Designing a minibinder against a plasmid stabilization protein

The target, a plasmid stabilization protein from Gammaproteobacteria: MQIEWLGKALNNLEEEISYIANDDPETARVVLQRIHDSLVLLRDNPALGQPGRIHGTRELIVPNTRYLIPYRVKPQIQQIQILRLFHTSRKLPKRW

The starting binder, 70 residues long: QHEEEEERILEALFALLRFFAEIAEILRELFIENGGDGEDPDEQIRRFYRLFDFFIRHFARYVRRYAAAL

Computed backbone of the complex, before any changes:
């Protein structure tokens, strides 16, 4: 399946990674790599995440990070939509 | 000895280049190949360069430090 990032999810990724990279570029690289590796697995296994808090979504926990990736599978168009990227130390919004 | 120090400097430079090459490949995949639905190509490229610039600024500091040690 093909990964498609929503614009808001790309904004989340850019904000989180730039925040880390400003002080600790090696940690930023590690986090980027872990996010990337998790999405490679998700592409091959769309059900990898848990059932999400919003109906029709799933949530992928990125191992060894504090990041959570809500996503949606659209099997008819062979697409996995990355909806957001959340840092779990922040209160997750009920609606996003 | 000078030869051992030069070798360490070269190894550090190659490690930094590998670091940036890995980051560039990840960012290319995330922002350019898998860019958001409806996002124009110029915005995809701007995201890539904005984030990559944070890593580049760190590299420039390391290069100046090693050059001063020579």
């Amino acid at each position: 399946m093909q990964i498609e990032w929503l614009g808001k999810a790309l904004n989340n990724l850019e904000e989180e990674i730039s925040y880390i990279a400003n002080d600790d570029p090696e940690t930023a690289r590690v986090v980027l790599q872990r996010i990337h590796d998790s999405l490679v697995l998700l592409r091959d296994n769309p059900a990898l995440g848990q059932p999400g808090r919003i109906h029709g979504t799933r949530e992928l926990i990125v191992p060894n990070t504090r990041y959570l990736i809500p996503y949606r599978v659209k099997p008819q168009i062979q697409q996995i939509q990355i909806l957001r990227l959340f840092h779990t130390s922040r209160k997750l919004p009920k609606r996003w | 000895q000078h030869e051992e120090e030069e070798e360490r400097i070269l190894e550090a430079l190659f490690a930094l280049l590998r670091f940036f090459a890995e980051i560039a490949e990840i960012l290319r995949e995330l922002f350019i190949e898998n860019g958001g639905d409806g996002e124009d190509p110029d915005e995809q490229i701007r995201r890539f360069y904005r984030l990559f610039d944070f890593f580049i600024r760190h590299f420039a500091r390391y290069v100046r430090r090693y050059a001063a040690a020579l």

The site ran along the target's helices from L10 to H36 and took in the strand bearing E4 and W5. The binder met it with two helices and the loop between them. All structures were computed, and every gain, loss or tie in binding was a prediction rather than a measurement. Each design was built on, and compared with, the current lead, initially the starting binder. Changes always name binder residues.

1. H58Q left the expected binding strength about the same. In the binder's second helix, histidine had rested on the target's P25, while glutamine also reached A21 and N22. The broader contact brought no clear benefit, and the change was set aside.

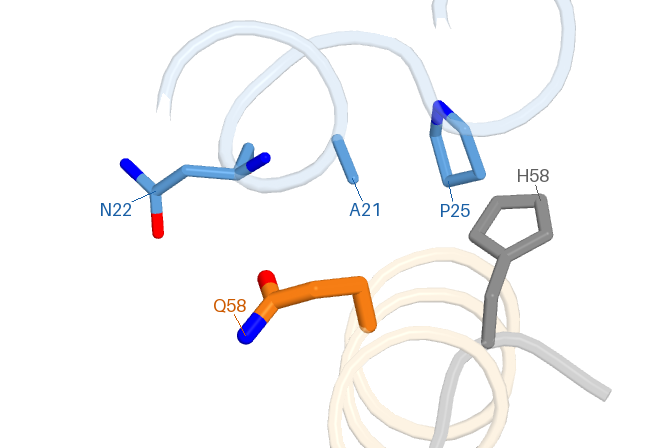
H58Q beside the target's A21, N22 and P25, with the old side chain gray, the new one orange and target residues blue. Dashes in these pictures mark polar contacts in a single prediction; the text follows the consensus of the predictions, so the two can differ.

2. I23Q/F55L was expected to be a much weaker binder and could not be placed reliably on the target. Binder I23, in the first helix, had lain against the target's R29, and binder F55, in the second, had spanned the target's I17, A21, P25, A28 and L32. Leucine may have been too small for that nonpolar patch, but the polar glutamine could also have been responsible.

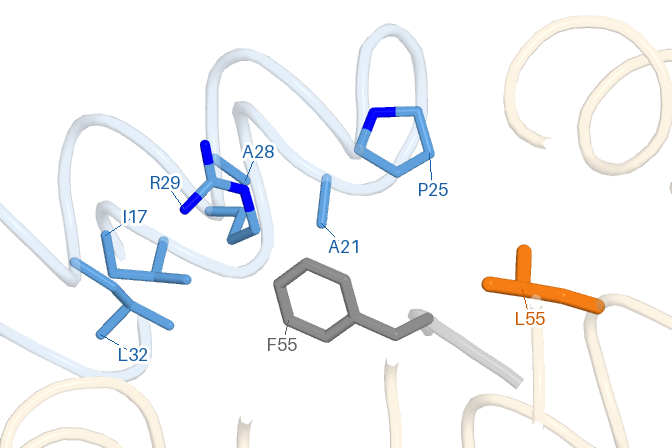
F55L overlaid on the earlier pose, with the target's I17, A21, P25, A28, R29 and L32.

3. G36Y/R47W was predicted to bind more weakly, with no dependable pose. The binder's loop glycine had made a backbone hydrogen bond with the target's W5. Binder R47, in the second helix, had touched the target's L10, hydrogen-bonded to N11 and formed a salt bridge with E14. Tryptophan cannot form that bridge, and either new ring might have crowded the interface.

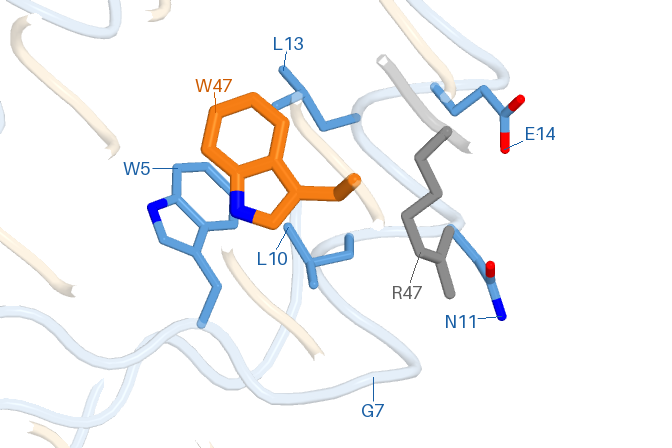
R47W with the target's W5, G7, L10, N11, L13 and E14.

4. L30I was expected to make a much stronger binder and became the current lead. Both side chains, from the first helix, nestled against the target's W5 and L13, and a few contacts elsewhere were lost, so the contacts did not explain the gain. Isoleucine branches closer to the backbone and may simply have fitted this hydrophobic spot better.

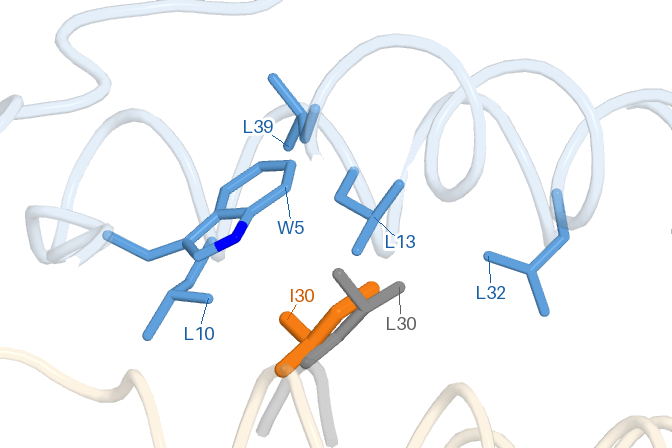
L30I with the target's W5, L10, L13, L32 and L39.

5. With F31I/L51S, the design was expected to bind far more weakly, and its position became uncertain. Binder F31, in the first helix, had covered the target's L10, while binder L51, in the second, had met I17 and S18. Both replacements were smaller, and serine is polar, so lost hydrophobic packing was a plausible cause at either position.

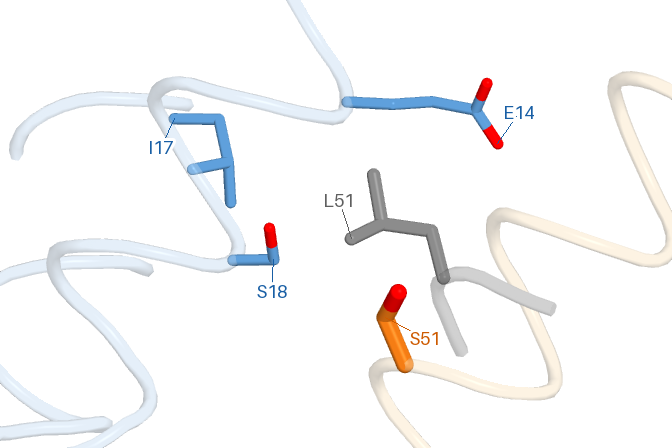
L51S overlaid on the earlier pose, with the target's E14, I17 and S18.

6. E39Y was expected to bind about as well as the current lead and was not kept. The loop glutamate had hydrogen-bonded to the backbone of the target's G7. Tyrosine instead leaned on the target's E4 and bonded to the W5 backbone, while binder D37 lost its backbone bond to E4. The exchange appeared to be an even one.

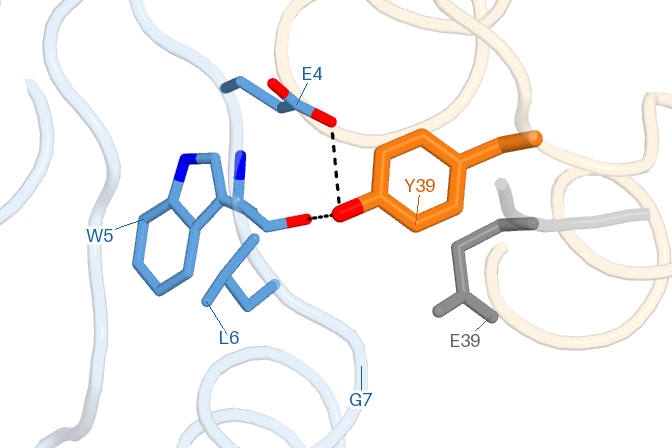
E39Y with the target's E4, W5, L6 and G7.

7. E22Y/R47T gave a much weaker predicted binder, without a trustworthy pose. Binder E22, in the first helix, had paired with the target's R29, and binder R47 with the target's E14. Neutral replacements ruled out both salt bridges, though the share of each change in the loss was unknown.

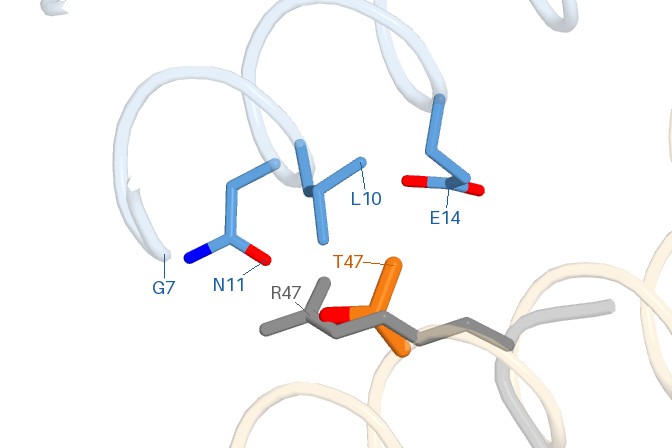
R47T with the target's G7, L10, N11 and E14.

8. I26E was expected to weaken binding greatly, and no convincing complex emerged. From the first helix, isoleucine had packed against the target's L32, Q33 and H36. Glutamate probably put a charge where it would be shielded from water, a costly substitute for hydrophobic contact.

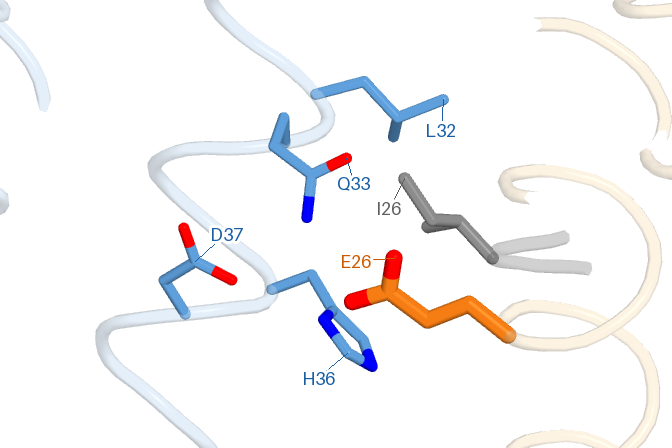
I26E overlaid on the earlier pose, with the target's L32, Q33, H36 and D37.

9. R47H was expected to be a far weaker binder. Histidine managed a hydrogen bond to the target's E14 but lost the salt bridge, the bond to N11 and the packing on L10. Being shorter and mostly uncharged, it apparently could not do arginine's several jobs at once.

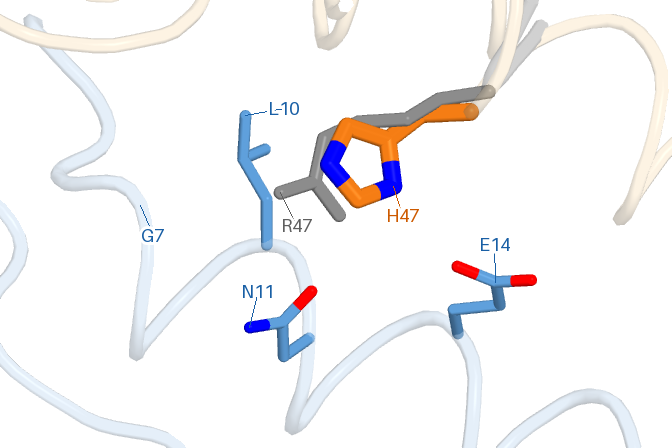
R47H with the target's G7, L10, N11 and E14.

10. H58Q, now alongside L30I, was expected to be a stronger binder and took over as the current lead. Histidine had touched the target's N22 and P25; glutamine added A21, and binder F55 gained contact with the target's L32. Since the same change had been neutral in design 1, its value seemed to depend on the surrounding interface.

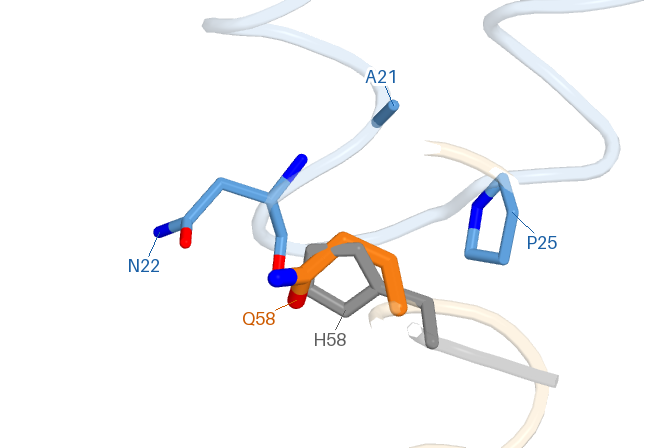
H58Q with the target's A21, N22 and P25.

11. I26E, repeated on this lead, again gave a much weaker expected binder with no reliable placement. Isoleucine had still been resting on the target's L32, Q33 and H36. The repeat strengthened the inference that this spot suited a nonpolar side chain better than an acid.

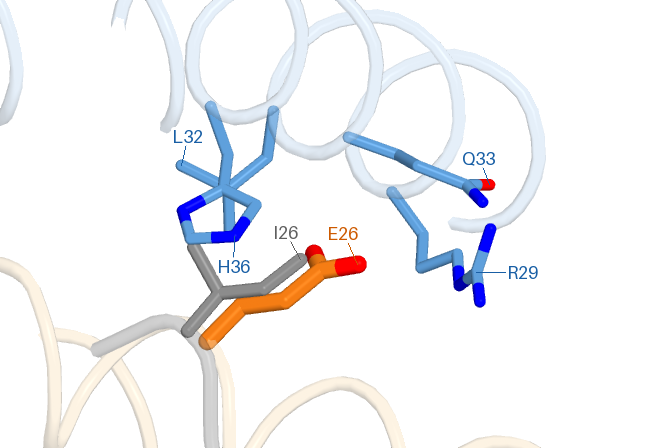
I26E with the target's R29, L32, Q33 and H36.

12. F54Y produced neither a stronger nor a weaker expected binder, so the lead stood. In the second helix, both rings lay across the target's S18, A21 and N22, and tyrosine added a hydrogen bond to N22. Such a bond may only replace one with water, yielding little net gain.

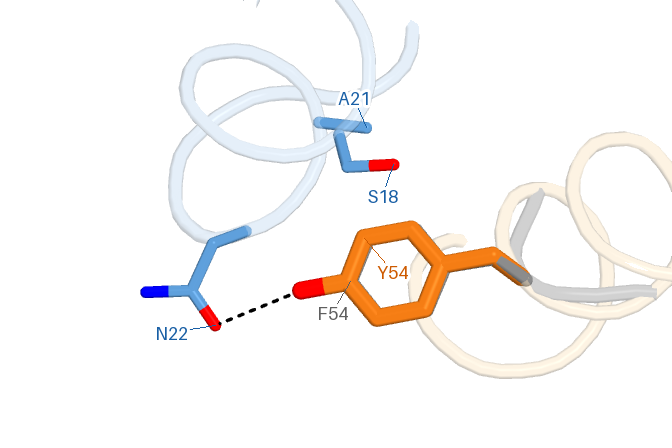
F54Y with the target's S18, A21 and N22.

13. R47K was expected to be a weaker binder. Lysine kept the hydrogen bond to the target's N11 but neither bridged to E14 nor packed on L10, and binder E39 and L51 also lost contacts. Positive charge alone seemed insufficient; arginine's broad guanidinium group is better shaped to engage two partners.

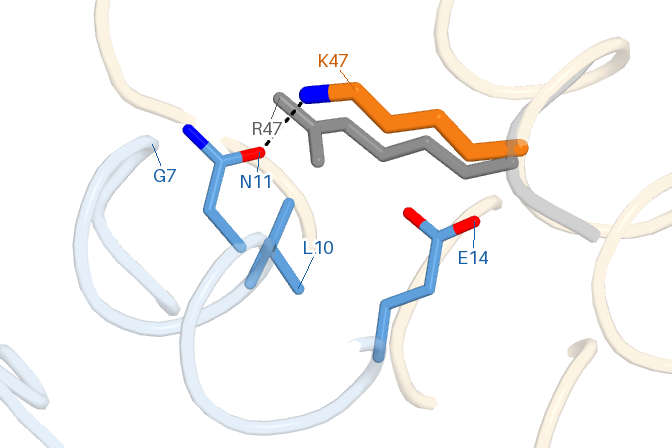
R47K with the target's G7, L10, N11 and E14.

14. For E22Q, expected binding was essentially unchanged, and the glutamate stayed. A hydrogen bond replaced the salt bridge to the target's R29, suggesting that a neutral polar partner was enough here.

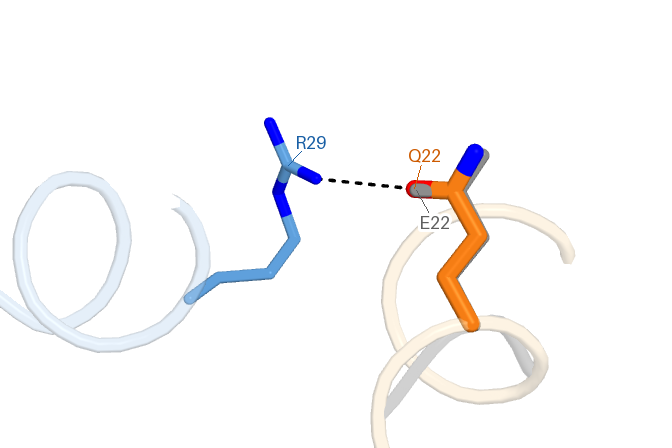
E22Q with the target's R29.

15. G36P/F54V was expected to bind more strongly and became the current lead. Proline gave up glycine's backbone bond with the target's W5 but packed against W5, L6 and L10, and may have stiffened the loop. Valine kept contact with the target's A21 and N22 while leaving S18. Elsewhere, binder F31 gained the target's L13 and E14, and a few other contacts disappeared. Neither change was tested alone, so the credit belonged to the pair.

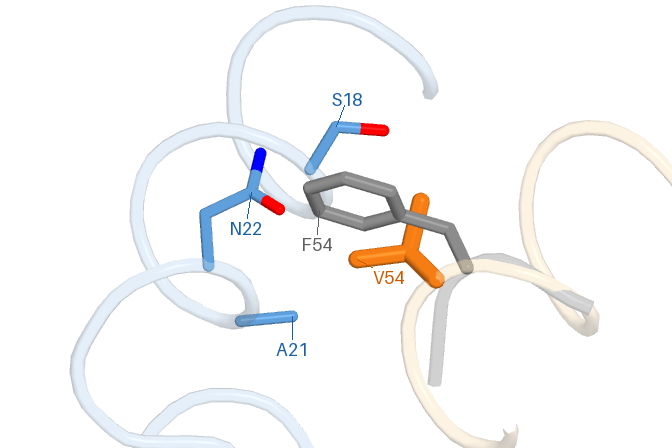
F54V with the target's S18, A21 and N22.

16. F31H made for a much weaker expected binder whose pose was uncertain. Phenylalanine had packed against the target's L10, L13 and E14. Histidine is also aromatic, but smaller and more polar, and probably matched the two leucines poorly.

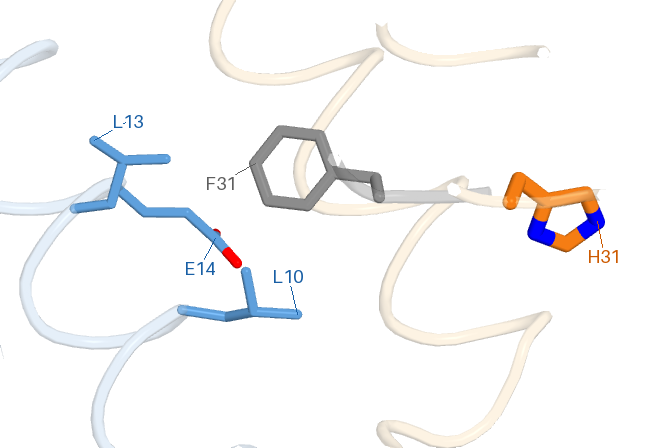
F31H overlaid on the earlier pose, with the target's L10, L13 and E14.

17. D37S was expected to be a comparable binder and was not adopted. The loop aspartate had sat near the like-charged E4 of the target and hydrogen-bonded to Q79. Serine kept the backbone bond to E4 and added another hydrogen bond to it, but lost the packing on E4 and the link to Q79. Relief from repulsion may have offset those losses.

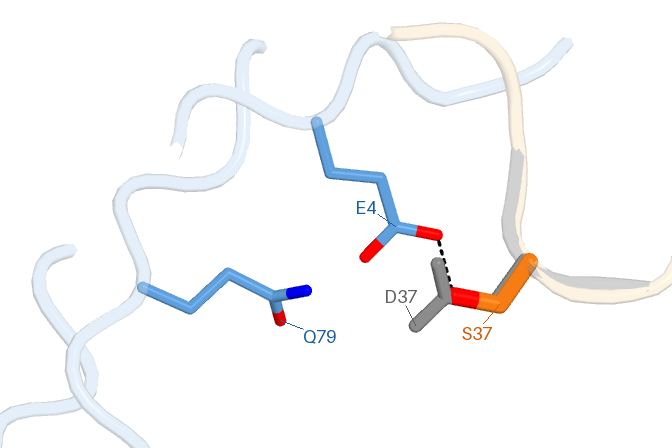
D37S with the target's E4 and Q79.

18. F19A left predicted binding much as it was, and the lead was retained. From the first helix, phenylalanine had covered the target's P25, E26 and R29, whereas alanine only grazed R29. Binder F55 and F59 picked up contacts with the target's R29 and P25, respectively, perhaps compensating.

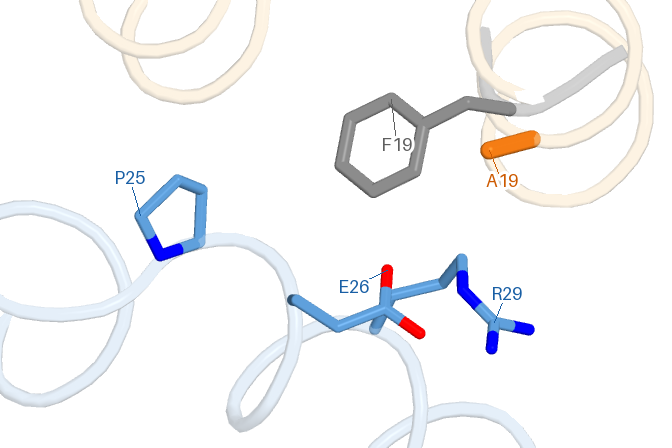
F19A with the target's P25, E26 and R29.

19. R47M/R50H was expected to be a far weaker binder, and it adopted a different pose. Both arginines of the second helix had formed salt bridges with the target's E14, and neither replacement held a lasting contact. Losing that anchor probably let the binder shift, although the role of R50 was never isolated.

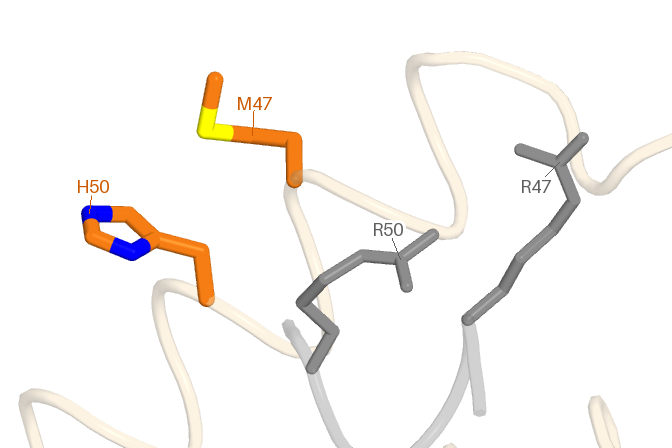
R47M/R50H with the two binders superimposed and no target residue near enough to be drawn.

The best design was the lead from design 15, carrying L30I/G36P/F54V/H58Q. It had a confidently modelled interface and was expected to be a much stronger binder than the start.

Its sequence: QHEEEEERILEALFALLRFFAEIAEILREIFIENGPDGEDPDEQIRRFYRLFDVFIRQFARYVRRYAAAL

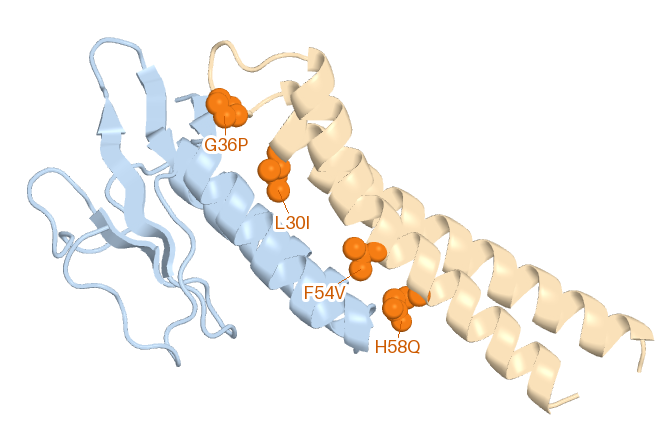
The final complex, with the target pale blue, the binder pale orange and side chains that differ from the start as orange spheres.

The predictions favored a hydrophobic center on the binder: isoleucine at 26 against the target's L32, isoleucine at 30 against W5 and L13, and phenylalanine at 31 against L10 and L13. Binder L51 and F55 continued that surface across the target's I17, though they were changed only in pairs. The clearest polar preference was arginine at binder position 47, reaching the target's N11 and E14, with binder R50 also bridging to E14. Glutamine at 58 helped once I30 was present, and proline at 36 with valine at 54 helped as a pair.

Binder positions 19, 22, 37 and 39 each tolerated the one substitution tested alone there. The changes to avoid, by these predictions, were an acid at 26, a polar ring at 31 and any of the tested replacements for R47, even lysine.